The target is a glutaredoxin domain-containing protein from Gammaproteobacteria.

Target sequence: MPLKALALLLFSLVIADYFHLLEPRLTPNNKSVILYSTSWCRYCEQARDFFTRQNIHFIEKDIERDPIARQEYEQYHGQGVPLIVINDTLMQGFQARRFQQLYEK

Starting binder sequence: SNEEAFEELLEMIEDVDEETRERAIEIFREQAADPSVTATVRLNPDHDAVEFAFLADDPEDRFYMPFFLKRA

In silico complex, binder last:
């Protein structure tokens, strides 16, 4: 491989890693994932994109459109969006490292 | 500075109920305890929320959350 092509490949790999294109894949499991969200929630989009990239099946419930979802959210003492429930464990907001720890625990 | 961000938060939550105010302060103090974390708060009046952002050096430790206000 010529030196210029190797340099472009290495640069592309650095950029891809920065944008999470080479992030490790999580081990599939049978845990339930529920995403409580709103239509305007920018950080819910980050969670949704992460679940899609990882092929994680999840149920999304809009707490402004669905009164049952709102009641469940209040029962969990939700304080912002997203609220993510992994089986019985709650995660307020989205942080990729914390989700991975809870999901693969 | 994180002190200035905390003072801004206190102004944004002056009219909220006590439980919501205590929880907002708890989140800020917990996430901004590390002085290397840059904390910001921004009011989102369209949705009656405070948008928290806590920018740790490691991107995987960064924390973002719109926090809903419950007015007293």
């Amino acid at each position: 491989m010529p030196l210029k092509a190797l340099a472009l490949l290495l640069f592309s790999l650095v950029i891809a890693d920065y944008f999470h294109l080479l992030e490790p894949r999580l081990t599939p499991n049978n845990k339930s994932v529920i995403l409580y969200s709103t239509s305007w929630c920018r950080y819910c989009e980050q969670a949704r994109d992460f679940f899609t990239r990882q092929n994680i099946h999840f149920i999304e419930k809009d707490i402004e459109r669905d009164p049952i979802a709102r009641q469940e959210y209040e029962q969990y003492h939700g304080q912002g969006v997203p609220l993510i429930v992994i089986n019985d464990t709650l995660m307020q907001g989205f942080q990729a490292r914390r989700f991975q720890q809870l999901y693969e625990k | 500075s994180n002190e200035e961000a905390f003072e801004e938060l206190l102004e944004m939550i002056e009219d909220v109920d006590e439980e919501t105010r205590e929880r907002a302060i708890e989140i800020f103090r917990e996430q901004a305890a590390d002085p290397s974390v840059t904390a910001t708060v921004r009011l989102n009046p369209d949705h009656d929320a405070v948008e928290f952002a806590f920018l740790a050096d490691d991107p995987e430790d960064r924390f973002y959350m719109p926090f809903f206000l419950k007015r007293a």

None of these binders has been made or assayed; all structures and binding effects are computed predictions.

The first candidate carries E60Y, which is predicted to improve binding greatly. In the starting binder, Glu60 sits in a loop and rests against the target's Arg97, forming a salt bridge with it. Tyr60 gives up that charge pair but packs against the target's Glu23, Pro24, Phe50, Ala96, Arg97 and Gln100. It also makes a backbone hydrogen bond with Arg97 and a hydrogen bond to Gln100. Nearby, the binder's Phe63 gains contact with the target's Phe94 and Gln95, and its Tyr64 forms a backbone hydrogen bond with Phe94, although its Pro66 leaves the target's Trp40. Covering this partly nonpolar patch is probably worth more than the salt bridge. The candidate becomes the parent sequence, the best design so far and the basis for further substitutions.

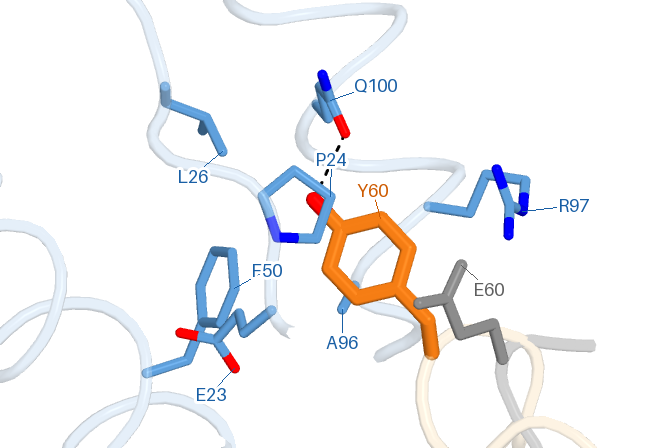
E60Y, with the old side chain in gray, the new one in orange, and target residues including Glu23, Pro24, Phe50, Arg97 and Gln100 in blue. The close-ups each come from a single predicted structure, whose polar contacts are dashed; a bond that most other predictions lack is treated as absent in the text.

With F67L, in the binder's third strand, predicted affinity rises. Phenylalanine and leucine both pack against the target's Gln79, so this contact does not require an aromatic ring. The differences lie on either side: the binder's Pro66 gains contact with the target's Pro82, while its Met65 loses the target's Gly93. The smaller side chain may let the strand settle differently, but the contacts offer no clear explanation. Leu67 joins Tyr60 in the parent sequence.

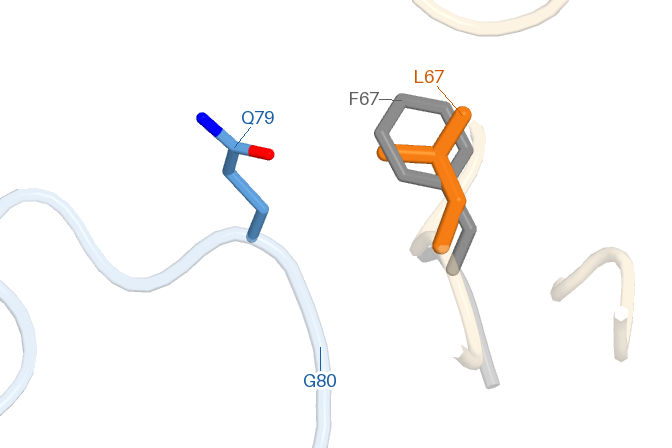
F67L beside the target's Gln79 and Gly80.

The loop substitution R62G ranks far lower than the parent sequence. Neither arginine nor glycine does more than graze the target's Phe94, Gln95 and Ala96. However, the binder's Phe63 loses its packing on Phe94 and Gln95, and its Pro66 loses the target's Pro82, while its Met65 regains the target's Gly93. Glycine allows many more backbone conformations than other residues, so it may loosen the loop that presents the binder's Tyr60. Arg62 is retained.

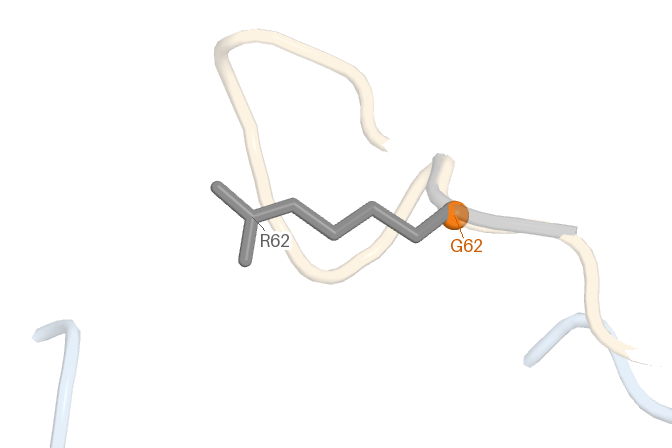
R62G, with no target residue near enough to be drawn.

The reversion Y60E is predicted to impair binding severely. Glutamate keeps the backbone hydrogen bond with the target's Arg97 and still packs against Pro24 and Arg97, but contact with Phe50, Ala96 and Gln100 disappears. It now places a negative charge close to the target's Glu23, and the original salt bridge does not return. Lost nonpolar contact and charge repulsion probably both contribute. The parent sequence keeps Tyr60.

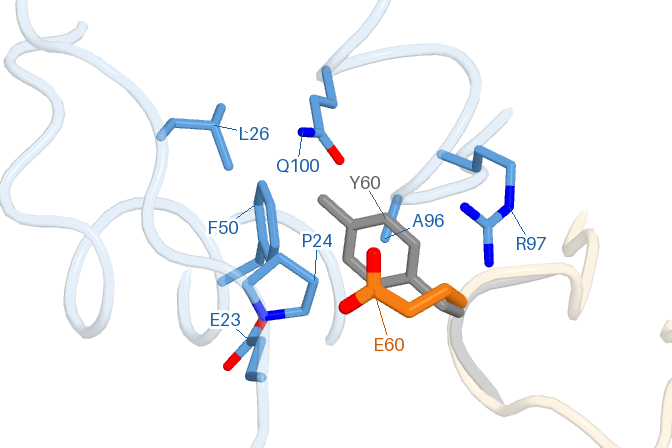
Y60E among target residues including Glu23, Pro24, Phe50, Ala96, Arg97 and Gln100.

Predicted affinity falls with A53G, in the binder's second strand. Alanine has only marginal contact with the target's Tyr43, as does glycine, so the contacts do not account for the result. Glycine is generally a poor strand former, and removing the methyl group may weaken the sheet that supports the binding surface. The substitution is discarded.

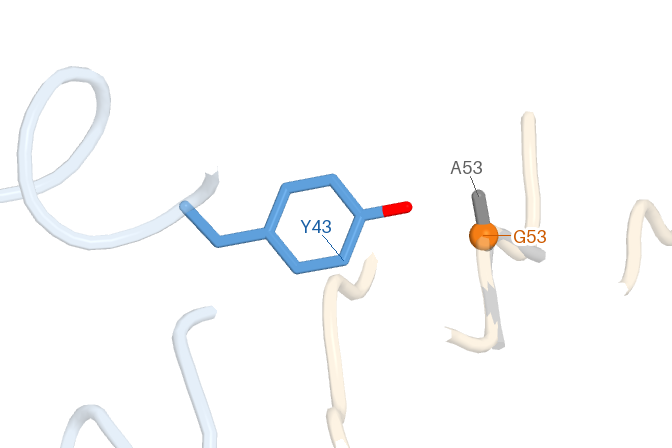
A53G next to the target's Tyr43.

The candidate with D61Y ranks much lower. The binder's Asp61, in the loop beside Tyr60, makes a hydrogen bond involving the backbone with the target's Gln95, packs against Arg97 and forms a salt bridge with it. Tyrosine preserves the first two interactions but cannot supply the charge. The binder's Tyr60 also loses contact with the target's Phe50. In this parent sequence the bulky ring may disturb how the loop sits, and the penalty cannot be assigned to the lost salt bridge alone. Asp61 stays.

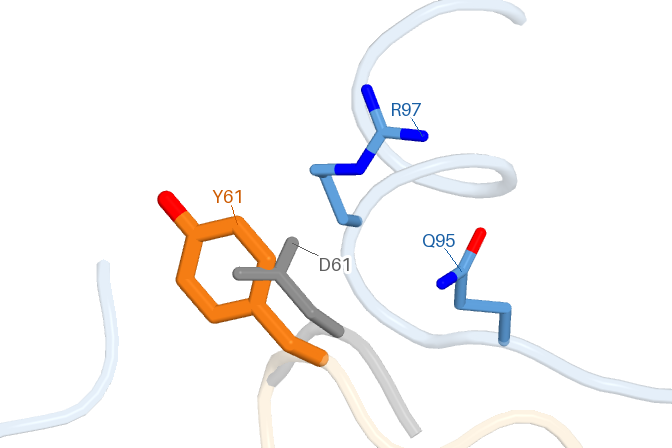
D61Y with the target's Gln95 and Arg97.

F68N leaves predicted affinity about the same. Phe68, in the binder's third strand, packs against the target's Trp40, Tyr73, Gly80 and Val81. Asparagine trades this packing for a hydrogen bond to Tyr73 and contact with Gln79, while keeping the backbone hydrogen bond with Gln79. Elsewhere, the binder's Asn44 replaces its His47 against Trp40, its Arg23 loses a hydrogen bond to Gln79, and its Asp46 approaches the like charge of the target's Glu64. The new contacts may compensate for the lost ones, or the preserved backbone pairing may matter more than the ring. With no gain, Phe68 remains.

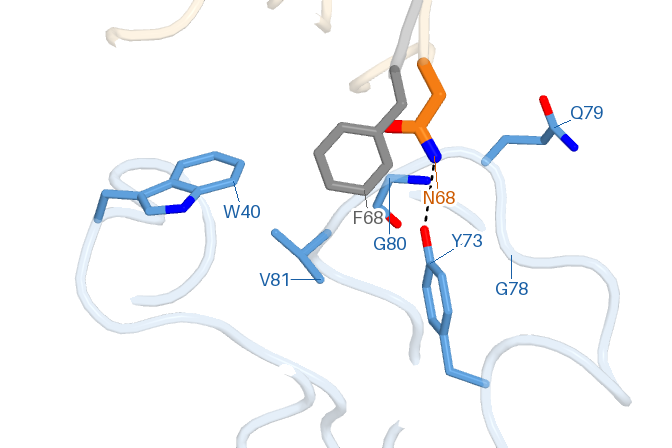
F68N near the target's Trp40, Tyr73, Gln79, Gly80 and Val81.

P66V, also in the third strand, is predicted to improve binding by a wide margin. In the parent sequence, Pro66 packs against the target's Tyr43, Val81 and Pro82. Valine keeps Tyr43 and Val81, exchanges Pro82 for Trp40, and forms a backbone hydrogen bond with Val81. The binder's Ala53 now packs on Tyr43 and its Met65 on the target's Gly93, although its Phe63 loses Phe94 and Gln95. Proline lacks an amide hydrogen and tends to distort strands, whereas the branched, nonpolar valine favors them. A more regular strand, with a side chain suited to the neighboring aromatic rings, is a likely source of the gain. The parent sequence now carries E60Y+P66V+F67L.

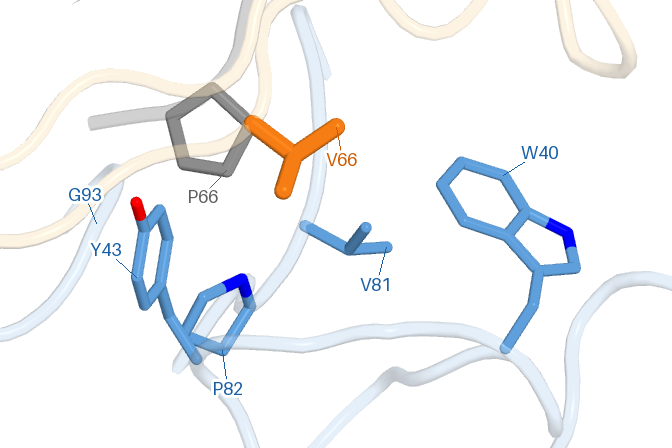
P66V among the target's Trp40, Tyr43, Val81, Pro82 and Gly93.

R23A, in the binder's second helix, ranks level with this new parent sequence. Arginine packs against the target's Gln79 and hydrogen-bonds to it, whereas alanine hardly reaches it. A hydrogen bond from a long, flexible side chain often adds little, because water can satisfy the same groups, and that may be the case here. The substitution is not carried forward.

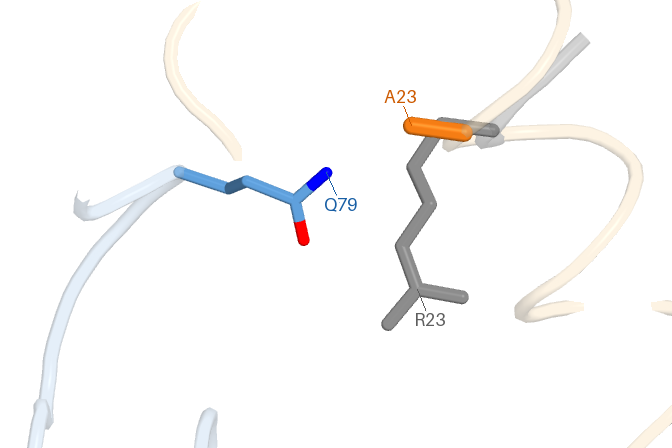
R23A near the target's Gln79.

Predicted binding is essentially unchanged by E51Q. Glu51, in the binder's second strand, packs against the target's Arg42 and Tyr43 and forms a salt bridge with that arginine. Glutamine retains only the Tyr43 contact, and the binder's Ala53 slips away from the same tyrosine. The charge pair therefore appears dispensable, but removing it brings no benefit, and Glu51 is kept.

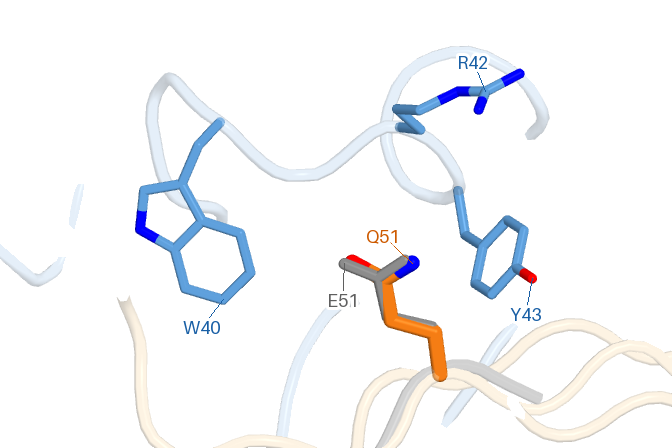
E51Q with the target's Trp40, Arg42 and Tyr43.

The candidate bearing Y60W ranks about as high as the parent sequence. Tryptophan covers the same target residues as tyrosine, adds Leu26, and hydrogen-bonds to Glu23 in place of Gln100. The backbone hydrogen bond with the target's Arg97 persists, though the binder's Asp61 no longer packs against that residue. The patch seems to have room for a larger ring without rewarding it, so Tyr60 stays.

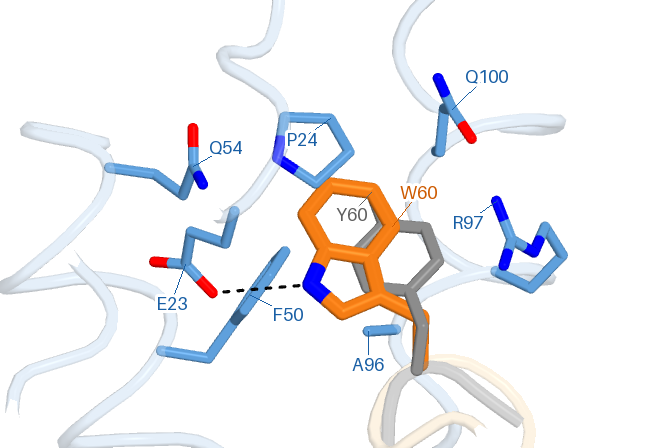
Y60W among target residues including Glu23, Pro24, Phe50, Ala96, Arg97 and Gln100.

M65L has no appreciable effect on predicted affinity. Met65, in the binder's third strand, lies against the target's Gln79, Gln92 and Gly93, while the shorter leucine contacts Gly80 and Gly93. The binder's Phe63 regains the target's Gln95, and its Glu51 stops packing on the target's Arg42. Either nonpolar side chain apparently covers this glycine-containing surface adequately. The parent sequence retains methionine.

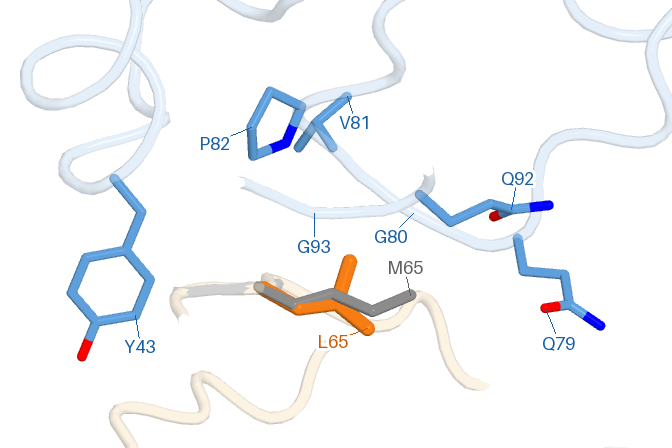
M65L with target residues including Gln79, Gly80, Gln92 and Gly93.

With R62V, the ranking holds steady. Like arginine, valine only brushes the target's Phe94, Gln95 and Ala96. Packing is lost between the binder's Glu51 and the target's Arg42, and between the binder's Met65 and the target's Gln79. The comparison with R62G is informative, although the parent sequence has since changed: both substitutions remove a positive charge, but only glycine is penalized. This loop position probably needs some backbone restraint more than any particular side chain. Arg62 remains in place.

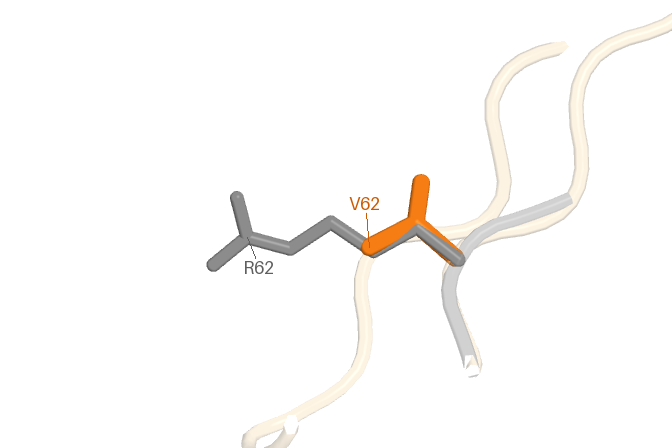
R62V, with no target residue within range of the close-up.

D61N is predicted neither to improve nor to impair binding. Asparagine, similar in shape to aspartate, keeps the hydrogen bond to the target's Gln95 and the packing on Arg97, and it replaces the salt bridge with a neutral hydrogen bond. A negative charge thus seems unnecessary at this point in the binder's loop. The substitution is not adopted.

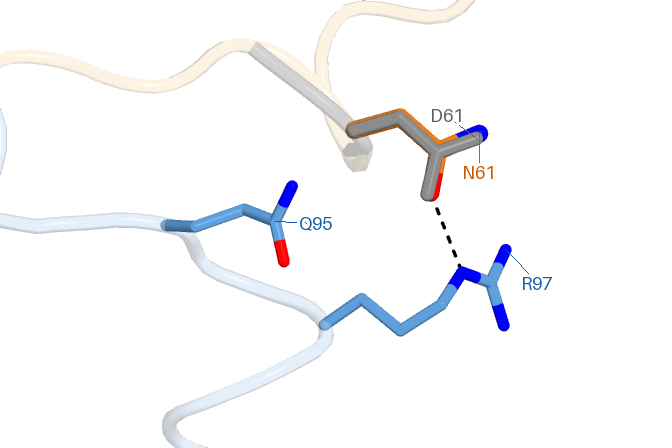
D61N beside the target's Gln95 and Arg97.

D61Y, now made in the parent sequence containing Val66, ranks about the same as that parent. As before, tyrosine keeps the Gln95 hydrogen bond and the Arg97 packing on the target while giving up the salt bridge. The binder's Asp58 also loses its salt bridge to Arg97, but this time its Tyr60 stays against the target's Phe50. The stronger anchoring predicted with Val66 may help the loop tolerate the ring, though the contacts cannot establish this. A substitution's effect can evidently depend on the sequence around it. Asp61 is again retained.

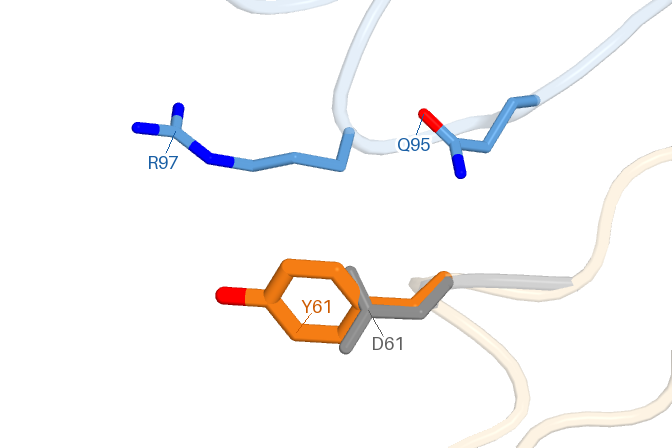
D61Y in the Val66 binder, with the target's Gln95 and Arg97.

Predicted affinity neither rises nor falls appreciably with R42Q, in the binder's first strand. The binder's Arg42 lies near the target's own Arg42, bringing two positive charges together. Glutamine replaces this encounter with a hydrogen bond, while the binder's Glu51 loses its packing on the target arginine. The change looks chemically favorable, but the original repulsion may be weak, perhaps because water and Glu51 screen it. The parent sequence is unchanged.

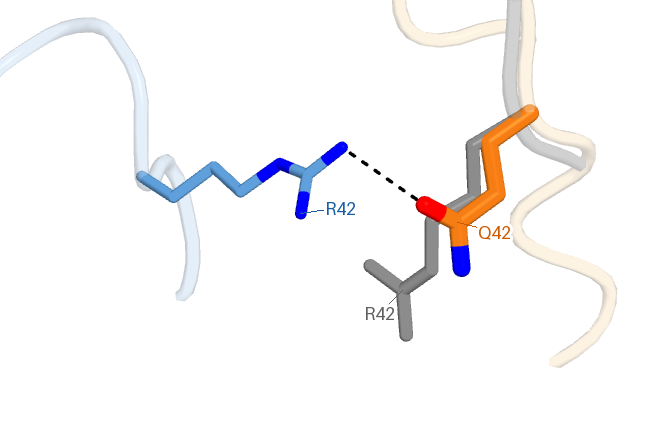
R42Q facing the target's Arg42.

F68W yields a candidate of similar rank. In the current parent sequence, Phe68 packs against the target's Trp40, Ile63, Tyr73, Gly80 and Val81. Tryptophan keeps Trp40, Gly80 and Val81, loses Ile63, adds packing on Gln79 and hydrogen-bonds to Tyr73. Phenylalanine, asparagine and tryptophan all preserve the backbone hydrogen bond with Gln79, which suggests that strand pairing matters more here than side-chain identity. Phe68 is kept.

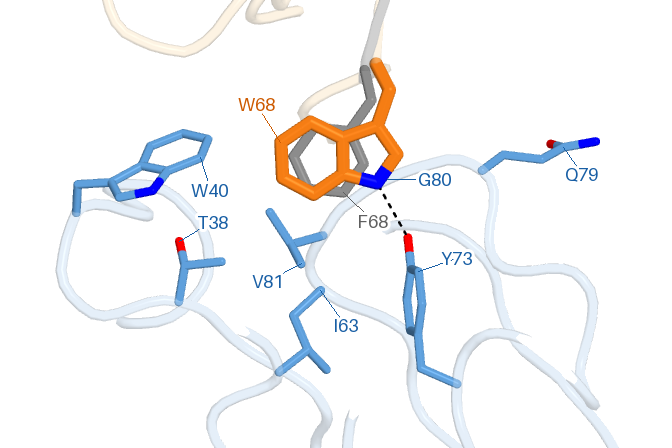
F68W among target residues including Trp40, Ile63, Tyr73, Gln79 and Val81.

Y60I makes little difference to predicted binding. Isoleucine packs against the target's Pro24, Ala96 and Arg97, losing tyrosine's contacts with Glu23, Phe50 and Gln100, but it makes backbone hydrogen bonds with both Ala96 and Arg97. Neither an aromatic ring nor contact with Phe50 therefore seems essential. What tyrosine, tryptophan and isoleucine share, and glutamate lacks, is an uncharged, substantially nonpolar side chain that packs on Ala96 as well as Pro24 and Arg97. Tyr60 continues in the parent sequence.

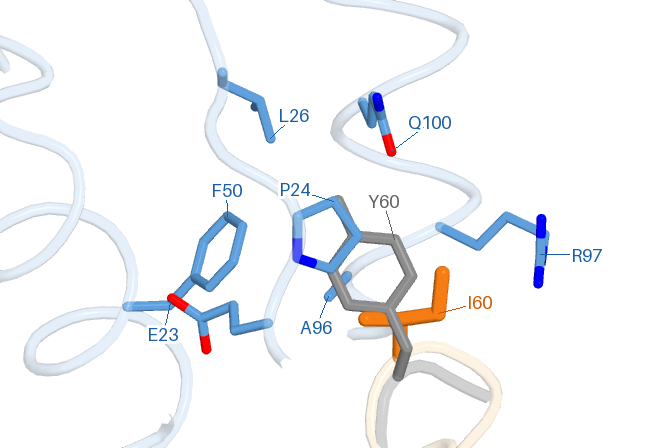
Y60I with target residues including Pro24, Phe50, Ala96 and Arg97.

Q31N, in the binder's second helix, ranks on a par with the parent sequence. Glutamine only skims the target's Gln95, and the shorter asparagine makes no lasting contact. The binder's Phe63 gains packing on the target's Phe94 and Gln95, while its Met65 loses Gln79. This peripheral side chain appears to contribute little, and the substitution is set aside.

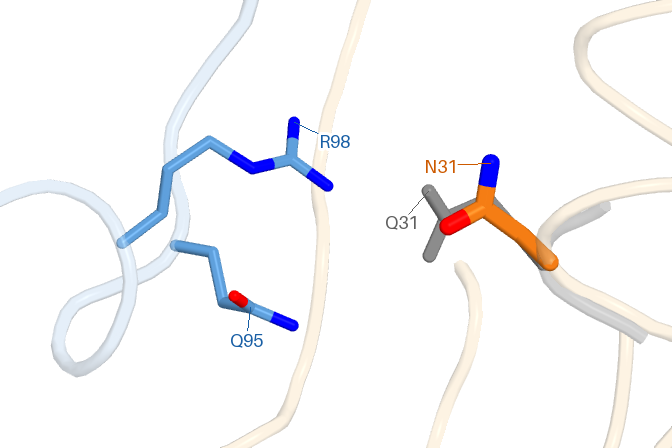
Q31N near the target's Gln95 and Arg98.

The best design overall is E60Y+P66V+F67L. It ranks far higher than the starting binder, and its interface is predicted with confidence.

Final binder sequence: SNEEAFEELLEMIEDVDEETRERAIEIFREQAADPSVTATVRLNPDHDAVEFAFLADDPYDRFYMVLFLKRA

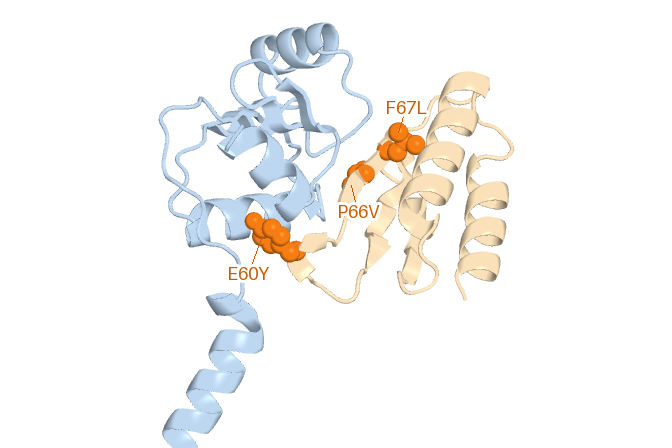
The final complex, with the target in pale blue, the binder in pale orange and the side chains that differ from the start as orange spheres.

The predictions favor a binder that engages this target through a loop and the strand that follows it. At binder position 60, they favor a sizable hydrophobic side chain against the target's Pro24, Ala96 and Arg97, with tyrosine, tryptophan and isoleucine all serving. At position 66, they favor valine over proline, packed against the target's Trp40, Tyr43 and Val81, and at position 67, leucine over phenylalanine beside Gln79. In the model, backbone hydrogen bonds from binder positions 60, 64, 66 and 68 to the target's Arg97, Phe94, Val81 and Gln79, respectively, hold this segment in place.

Binder positions 65 and 68 accept the alternatives tried, and neither the individual salt bridges nor the peripheral polar contacts altered here appear essential. The predictions disfavor glutamate at position 60, near the target's Glu23, and glycine at positions 53 and 62, even though the original residues there scarcely touch the target when it is introduced. Tyrosine at position 61 is also best avoided, since it is predicted to impair binding severely in one parent sequence and offers no gain in the other.